User: The target is purine nucleoside phosphorylase from Zetaproteobacteria.

Target sequence: MANLSVTRSAFIESKLFNRYGIRGIFTTRSGGISPAPFDSQNFGSGLGDPDANIEHNLHRLLDSSDIPGPPHQAIQTHQIATLWCNGPGYMHSTEADILLSSQHNTPLAIRTADCLPILLADPATGITAAVHAGWRGTASNVVQHAVQAMLNRGASSAHILASLGPCIGSCCFNIGADVATALKNSVIGAESFVNDHADLRQINRLQILDSGLSEGNIECINACTACDKAQFFSFRRDAGVTGRHIAVVAIASKP

Starting minibinder: SKEQERNLKKLQEIIAKFLRKVKKADDEGDTRRSTRIKIFKEFHKDQEDLYDSIPETDDNKLFMKGLKYQMFDVQSYIIRLK

Structure prediction before any mutation:
């Protein structure tokens, strides 16, 4: 147990997903063993933190979070490719920014530092998705591709739940003109959230609404990862040398 | 393994070099985008050279996947700065 009076929680739970008995979590930087600059709950390998630390952090997270086993992960390239997952989770060699499953006990994870993690679940069909949405993925409507993949397998837009996690906020996410144009053009209404800064979370929320989800089924966790150094790693704030969070969705089978 | 430790040490040296350049620019008050782009491009090149030097074995697989992912993040950041 790492619960001290001044310690922060290791993860934020999706309240929306909890209402349906679905696990949706977004990790913080607290509760691991990694040293600075990855202090302490790093999930990103190949960053200069030994893999043994990442394995320890994951083991501890799984013990405390009710996630039913190691999650599936892929090589995230800031694009729109999908990967359907089944069976025990592992780090795939496949490039994908959208992971999906139609099976229970199949946790899916997206790694982030500033990019928006989006978790999707249809409680009626058991179809889930985890989506990595940086500015490139957002400009290419990655979340709409994820919703469409779920619909193609029998999910209903009326039932899909979405939880949009912590990411770099508009307060910190300054952008150039080409990026601004691409984001404005991604969905009707995006122009209200783009100037010399962009609000990735709100742009993706608009894309989710445009895909047919009900407003009552969309949860936004309003936190800026760059502003809140105590809770989050941030690529922008720390000059690219920092740890990574994971966001995880899973539907567990009953015992 | 000794190979995994060597690869990690090489990456840590690349990061230390990168951080020294960032610190030098900050200490000199150099806030130009062109300076930041140059520093990040050099970092990306060093990451790329390390990646290309590593045999694709089972022991190296996880490290290489993580490094490649970070290289995509660094590239995306460079493009955003332009």
């Amino acid at each position: 147990m790492a619960n001290l009076s001044v310690t922060r929680s290791a993860f934020i739970e999706s309240k929306l997903f909890n209402r349906y008995g679905i696990r949706g979590i977004f990790t913080t930087r607290s509760g691991g063993i990694s040293p600075a600059p990855f202090d302490s709950q790093n999930f990103g390998s190949g960053l200069g933190d030994p893999d043994a630390n990442i394995e320890h952090n994951l083991h501890r997270l799984l013990d405390s979070s009710d996630i039913p086993g190691p999650p599936h992960q892929a090589i995230q390239t800031h694009q729109i490719a999908t990967l359907w997952c089944n069976g025990p989770g592992y780090m795939h060699s496949t490039e994908a920014d959208i992971l999906l499953s139609s099976q229970h006990n199949t946790p899916l994870a997206i790694r982030t530092a500033d990019c928006l993690p989006i978790l999707l679940a249809d409680p009626a069909t058991g179809i889930t998705a985890a989506v990595h949405a940086g500015w490139r993925g957002t400009a290419s409507n990655v979340v709409q591709h994820a919703v469409q993949a779920m619909l193609n397998r029998g999910a209903s837009s009326a039932h899909i739940l979405a939880s949009l996690g912590p990411c770099i906020g508009s307060c910190c996410f300054n952008i150039g003109a080409d990026v601004a144009t691409a984001l404005k053009n991604s969905v009707i209404g995006a122009e209200s959230f783009v100037n010399d800064h962009a609000d990735l979370r709100q742009i993706n929320r608009l894309q989710i609404l445009d895909s047919g989800l009900s407003e009552g089924n969309i949860e936004c966790i309003n936190a800026c990862t760059a502003c809140d150094k105590a809770q989050f790693f941030s690529f922008r704030r720390d000059a690219g040398v920092t740890g990574r969070h994971i966001a995880v969705v899973a539907i567990a089978s009953k015992p | 393994s000794k190979e995994q430790e060597r690869n990690l040490k090489k990456l840590q040296e690349i990061i230390a070099k990168f951080l020294r350049k960032v610190k030098k620019a900050d200490d000199e008050g150099d806030t130009r985008r062109s300076t930041r782009i140059k520093i990040f491009k050099e970092f990306h090149k060093d990451q790329e050279d390390l990646y290309d030097s590593i045999p694709e074995t089972d022991d190296n697989k996880l490290f290489m996947k993580g490094l490649k992912y970070q290289m995509f993040d660094v590239q995306s950041y460079i493009i955003r700065l332009k």

All structures and binding effects here are computed, not measured.

Does swapping the binder's D to V at position 73 improve complementarity with the target?

Advisor: No, predicted binding worsens. D73, on helix 3, forms a salt bridge with target R244, hydrogen bonds to H78 and rests against F235. Valine can make neither polar link, which probably explains the loss, though the variant cannot be placed reliably on the target. The starting design remains the running best.

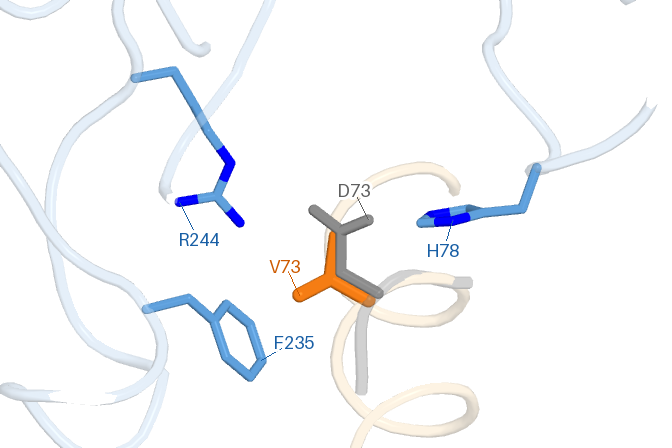
D to V at position 73, overlaid on the earlier pose, with the old side chain gray, the new one orange and target H78, F235 and R244 blue. Each close-up shows one of several predicted models, with close polar atoms joined by dashes; the text goes by what most predictions agree on, which may be fewer bonds.

User: Does R to L at position 36 weaken binding?

Advisor: No, predicted binding looks unaffected. R36, on helix 2, only grazes target A239, and leucine finds no lasting contact. Binder Y69 loses its hydrogen bond to target Q76, apparently at little cost. The swap is not kept.

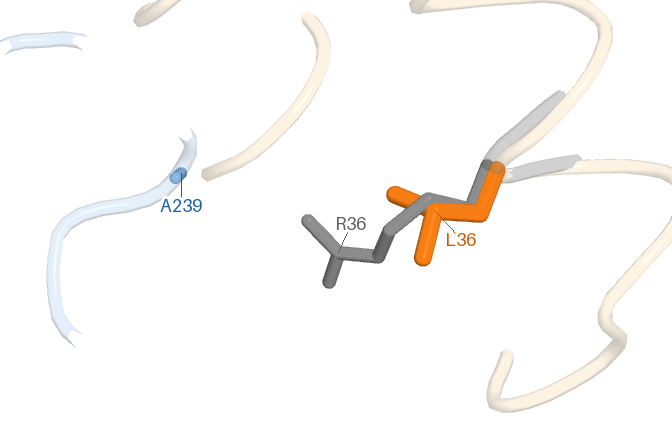
R to L at position 36, beside target A239.

User: Can R to E at position 80 be regarded as beneficial for engaging the target?

Advisor: Yes, the predicted benefit is large. R80, on helix 3, touches target F173 and hydrogen bonds to the N174 backbone, but sits near another positive charge, target R236. Glutamate forms a salt bridge with that arginine and leans on target W135, while binder Y69 loses its bond to target Q76. Relief of charge repulsion is a likely reason for the gain. This variant becomes the running best.

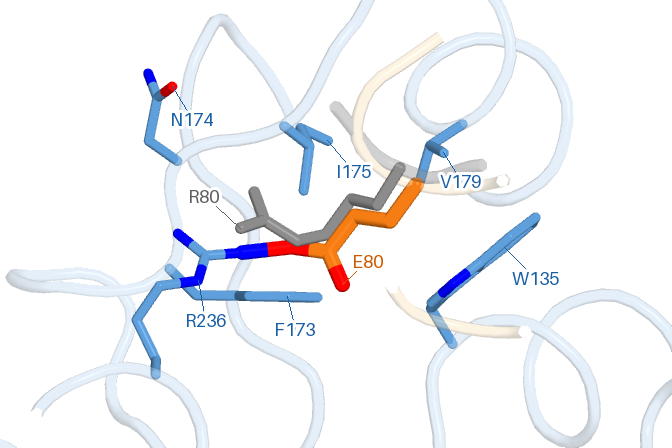
R to E at position 80, with target W135, F173, N174 and R236.

User: Real talk, is F to Y at position 18 bad news for binding?

Advisor: Yes, modelled binding suffers. F18, on helix 1, lies against target A239 and V241. Tyrosine keeps both contacts and adds a hydrogen bond to the A239 backbone, so the contacts alone do not explain the decline. Perhaps taking the hydroxyl out of water costs more than the bond repays.

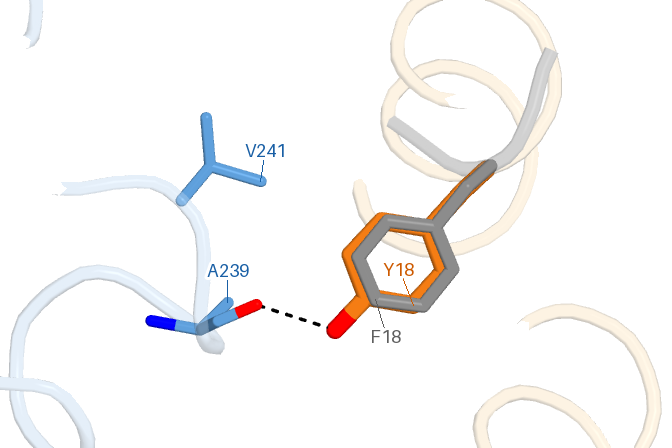
F to Y at position 18, with target A239 and V241.

User: Does the variant with L to H at position 8 hold the target more tightly?

Advisor: Seemingly not; its predicted grip loosens sharply. L8 seats helix 1 against target G48 and P50, whereas the more polar histidine merely brushes G48 and D49. Binder L11 and Q12 also lose their contacts with target G48, and binder L62 its backbone bond to target S45. The leucine appears to steady the binder along this whole loop.

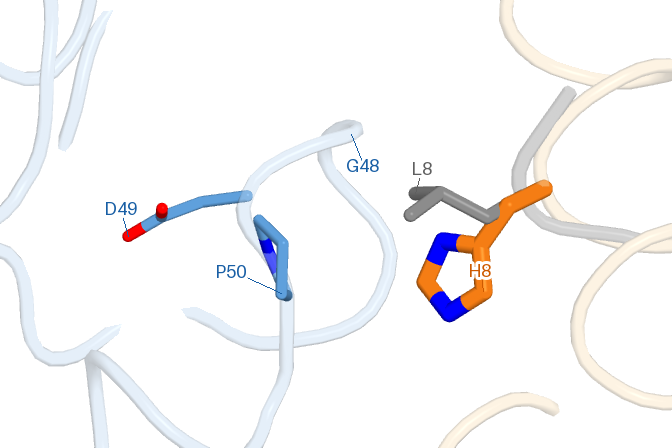
L to H at position 8, with target G48, D49 and P50.

User: Does E to L at position 80 improve the fit at the interface?

Advisor: No, computed binding is about unchanged. Leucine gives up the salt bridge to target R236, keeps touching W135 and adds nonpolar contact with F173, I175 and V179. That packing may offset the lost bridge, or removing arginine's positive charge may be what matters most. The running best keeps E80.

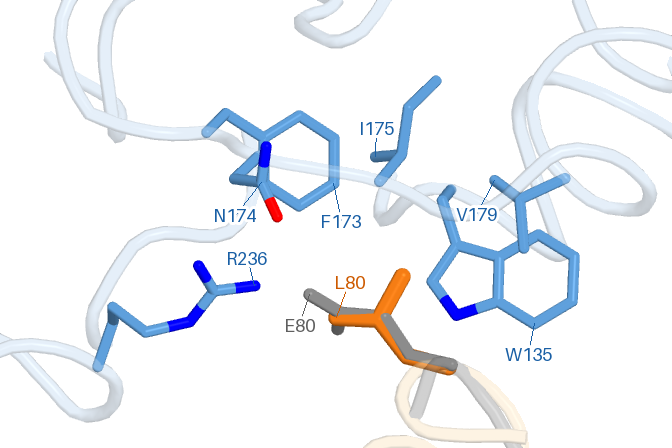
E to L at position 80, with target W135, F173, I175, V179 and R236.

User: Does Q to G at position 70 weaken binding?

Advisor: Yes, the predicted loss is large. Q70, on helix 3, rests against target L47 and hydrogen bonds to R244, while glycine only skims S45 and G46. The binder shifts: its Y69 and I79 gain contacts with target M91 and R136, but its I15 and F40 leave target V241 and A239, and its L62 loses the bond to target S45. Glutamine probably braces the helix between two target loops.

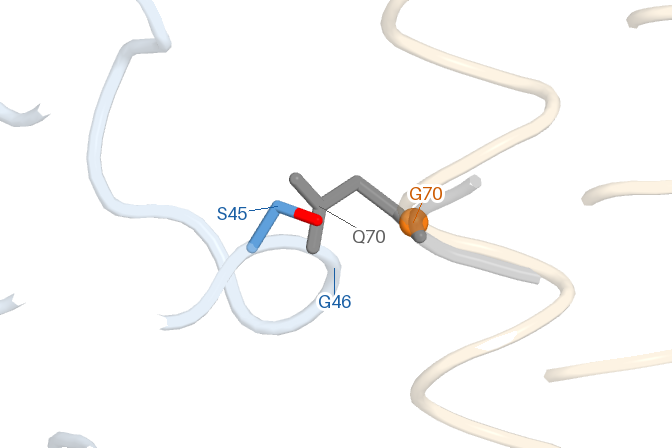
Q to G at position 70, with the old binder overlaid on the new pose beside target S45 and G46.

User: Can F to L at position 72 be counted as beneficial?

Advisor: No, it is predicted to be highly detrimental. F72, on helix 3, spans target I75 and T77, and leucine reaches only T77. Binder K65 and K68 also lose target I75, and binder L62 loses target M91. Being nonpolar seems insufficient here without the ring's breadth.

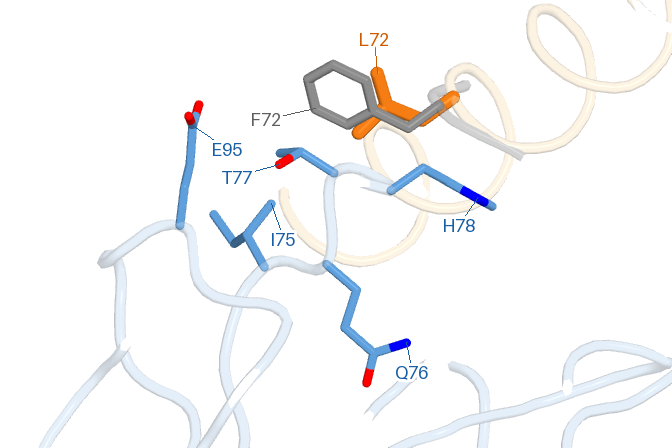
F to L at position 72, with target I75, Q76 and T77.

User: Is G to E at position 66 bad news for binding?

Advisor: Yes, predicted binding suffers badly. G66, on helix 3, lightly touches target S45 and G46. The glutamate variant has no dependable bound arrangement, so its contacts are unknown. The helix plausibly passes so close to the target that a long, charged side chain has no room.

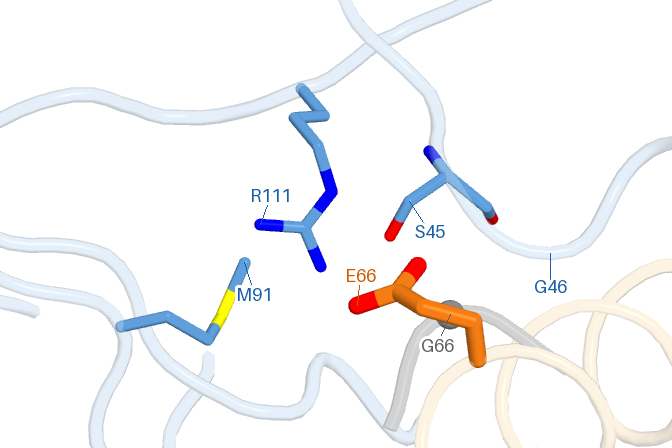
G to E at position 66, with target S45, G46, M91 and R111.

User: Does the variant with K to E at position 65 hold on more tightly?

Advisor: Seemingly not; its modelled grip loosens. K65, on helix 3, lies along target I75, M91, H92 and S93 and donates a hydrogen bond to the M91 backbone. Glutamate cannot donate that bond and retains only I75 and S93. New hydrogen bonds from binder Y69 to target Q76 and binder E80 to target W135 apparently fail to compensate.

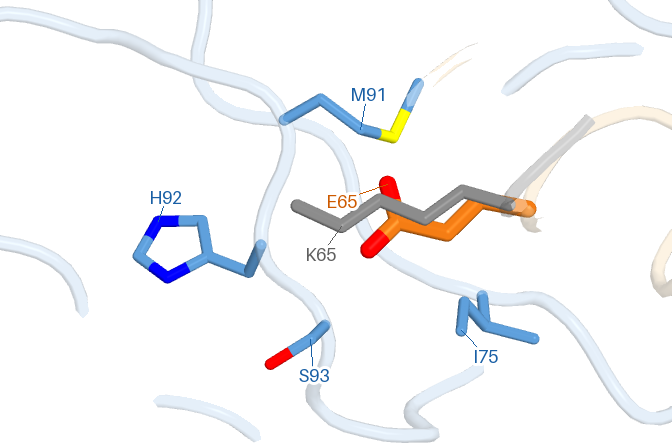
K to E at position 65, with target I75, M91, H92 and S93.

User: Does F to T at position 72 improve complementarity?

Advisor: No, computed binding worsens greatly. Threonine touches target T77 and H78 but misses I75, which phenylalanine reaches. As with leucine, binder K65 and K68 part from target I75, and binder L62 from target M91. Similar losses with a polar and a nonpolar replacement suggest that size and shape matter here.

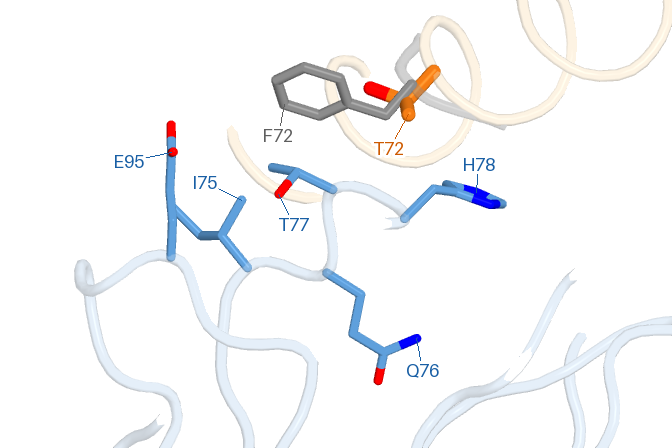
F to T at position 72, with target I75, T77 and H78.

User: Does F to N at position 63 weaken binding?

Advisor: Yes, severely, according to the prediction. F63, on helix 3, covers target G46, while asparagine makes no persistent contact. Binder L8 loses target P50, and binder L11 and Q12 lose target G48, although binder S76 gains a hydrogen bond to target W135. Glycine leaves backbone exposed for a flat ring to lie on, and this ring may also support helix 1.

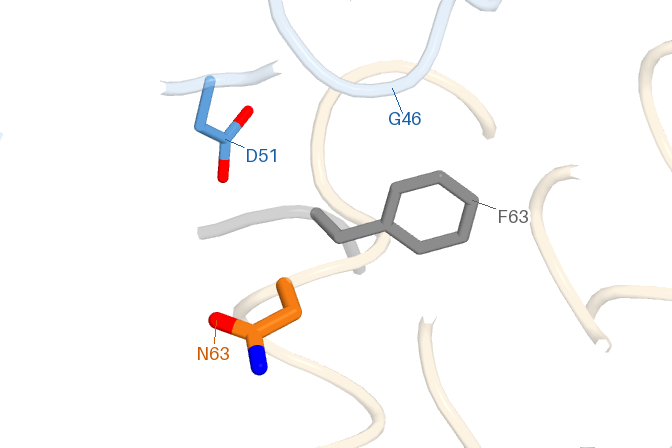
F to N at position 63, with target G46 and D51.

User: Can S to D at position 76 be regarded as helpful for engaging the target?

Advisor: No, it is expected to be detrimental. S76, on helix 3, touches target H78 and hydrogen bonds to it. Aspartate stays against H78 and gains a salt bridge with target R136, but loses the hydrogen bond. A small hydroxyl seems to suit this spot better than a charge, even one with a partner.

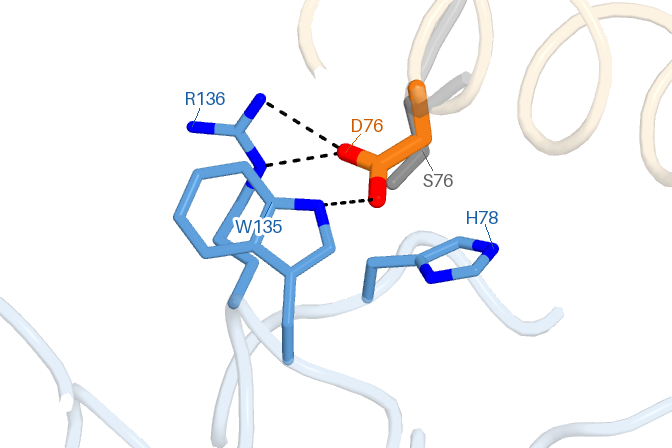
S to D at position 76, with target H78, W135 and R136.

User: Real talk, is I to Q at position 15 bad news?

Advisor: Yes, predicted binding suffers. I15, on helix 1, sits against target V241. Glutamine keeps that contact and hydrogen bonds to the target's L47 backbone. Binder V74 and S76 gain contacts with target F235 and W135, while binder L11 and K65 lose target G48 and I75. This mixed picture gives no clear cause, though a nonpolar side chain may be the better neighbor for valine.

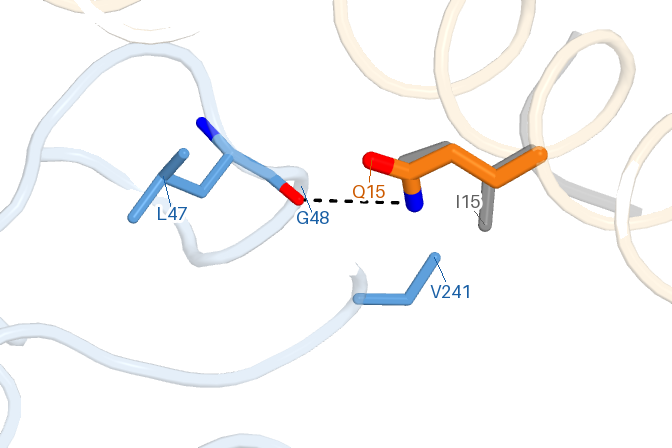
I to Q at position 15, with target L47, G48 and V241.

User: Does the variant with L to P at position 67 grip the target more tightly?

Advisor: Seemingly not; its computed grip is far looser. L67 has only glancing contact with target S45 and G46, and the proline variant has no trustworthy placement. Proline lacks the backbone NH that a helix needs, so it probably distorts helix 3, which carries much of the interface.

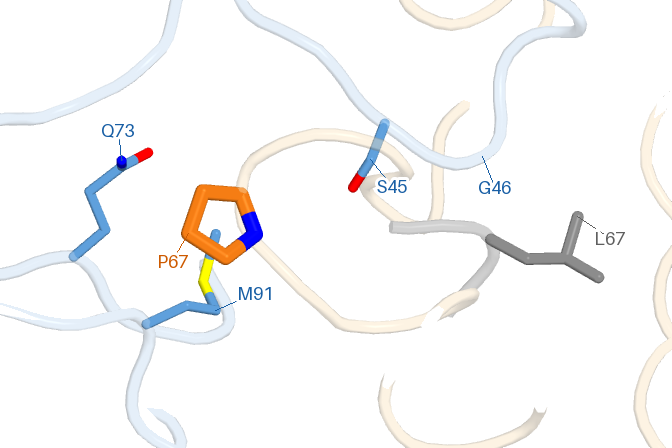
L to P at position 67, overlaid on the earlier pose, with target S45, G46 and M91.

User: Does D to Q at position 73 make the interface more complementary?

Advisor: No, predicted binding worsens a great deal. Glutamine still meets target F235, but the salt bridge to R244 becomes a neutral hydrogen bond and the bond to H78 disappears. Binder K68 and F72 lose target I75, and binder Y69 loses target R111, despite new hydrogen bonds elsewhere to target H92 and W135. Together with the valine result, this suggests the site favors aspartate's short, charged side chain.

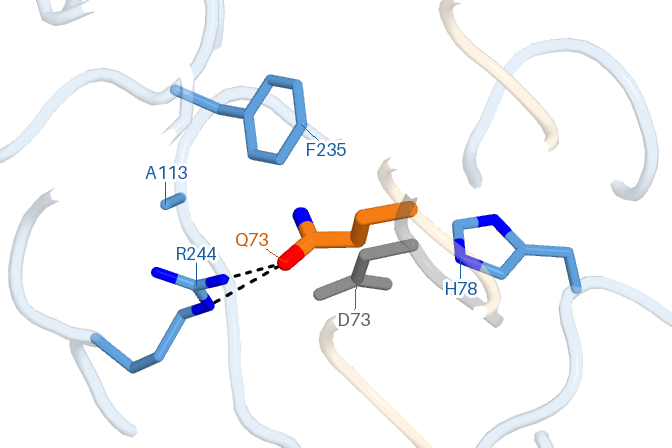
D to Q at position 73, with target H78, F235 and R244.

User: Does I to D at position 79 weaken binding?

Advisor: No, it is predicted to strengthen it. I79, near the end of helix 3, leans on target W135. Aspartate instead forms a salt bridge with target R136, and binder S76 gains hydrogen bonds to target W135 through its side chain and backbone. An acid may work better here than at 76 because it reaches the same arginine while sparing the serine. This variant, carrying D79 and E80, becomes the running best.

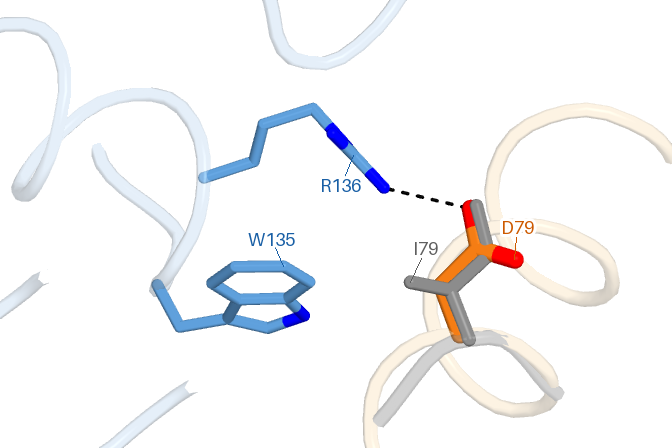
I to D at position 79, with target W135 and R136.

User: Can Y to E at position 69 be regarded as beneficial?

Advisor: Yes, modelled binding benefits. Y69, on helix 3, rests against target R111. Glutamate turns that into a salt bridge, and also touches target Q76 and hydrogen bonds to its backbone. Binder E80 gains a backbone bond to target G176. Binder R33 and S76 lose hydrogen bonds to target N174 and H78, and binder F72 loses target I75, but the new charge pairing plausibly outweighs those losses. The swap joins the running best.

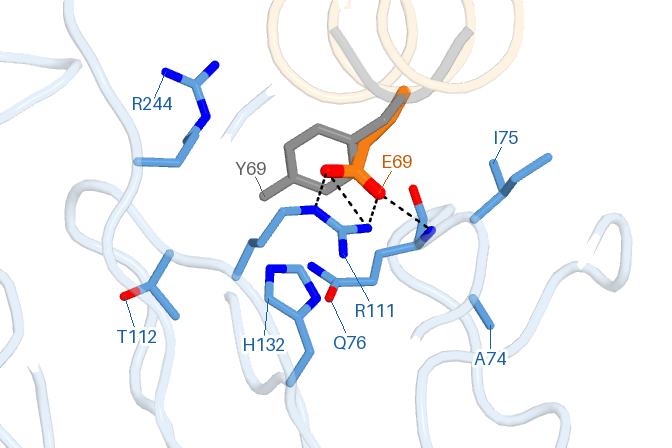
Y to E at position 69, with target I75, Q76 and R111.

User: Which design ranks highest overall?

Advisor: The one combining Y to E at position 69, I to D at position 79 and R to E at position 80. It is predicted to bind far better than the start, with a confidently modelled interface.

Its sequence: SKEQERNLKKLQEIIAKFLRKVKKADDEGDTRRSTRIKIFKEFHKDQEDLYDSIPETDDNKLFMKGLKEQMFDVQSYIDELK

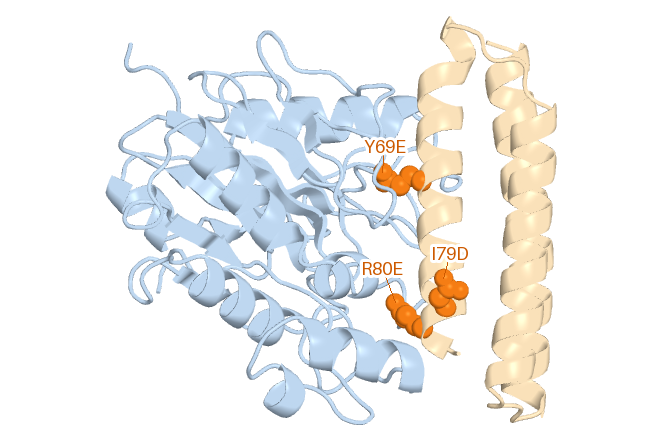
The final complex, with the target pale blue, the binder pale orange and side chains that differ from the start as orange spheres.

User: What does this target want from a binder?

Advisor: The predictions favor acids along helix 3, placed to meet the target's arginines: binder E69, D73, D79 and E80 pair with target R111, R244, R136 and R236, respectively. Leucine serves about equally at 80, where arginine does much worse. On the same helix, they favor aromatic rings at 63 and 72, lysine at 65, glycine at 66, glutamine at 70 and a small hydroxyl at 76. On helix 1, they favor nonpolar L8, I15 and F18 against the target loops around G48 and V241.

They argue against adding acids indiscriminately, since positions 65, 66 and 76 all fare worse with one. They also disfavor removing the charge at 73, shrinking the side chains at 63, 70 or 72, putting proline within helix 3, and making helix 1's nonpolar contacts more polar, even when that adds a hydrogen bond.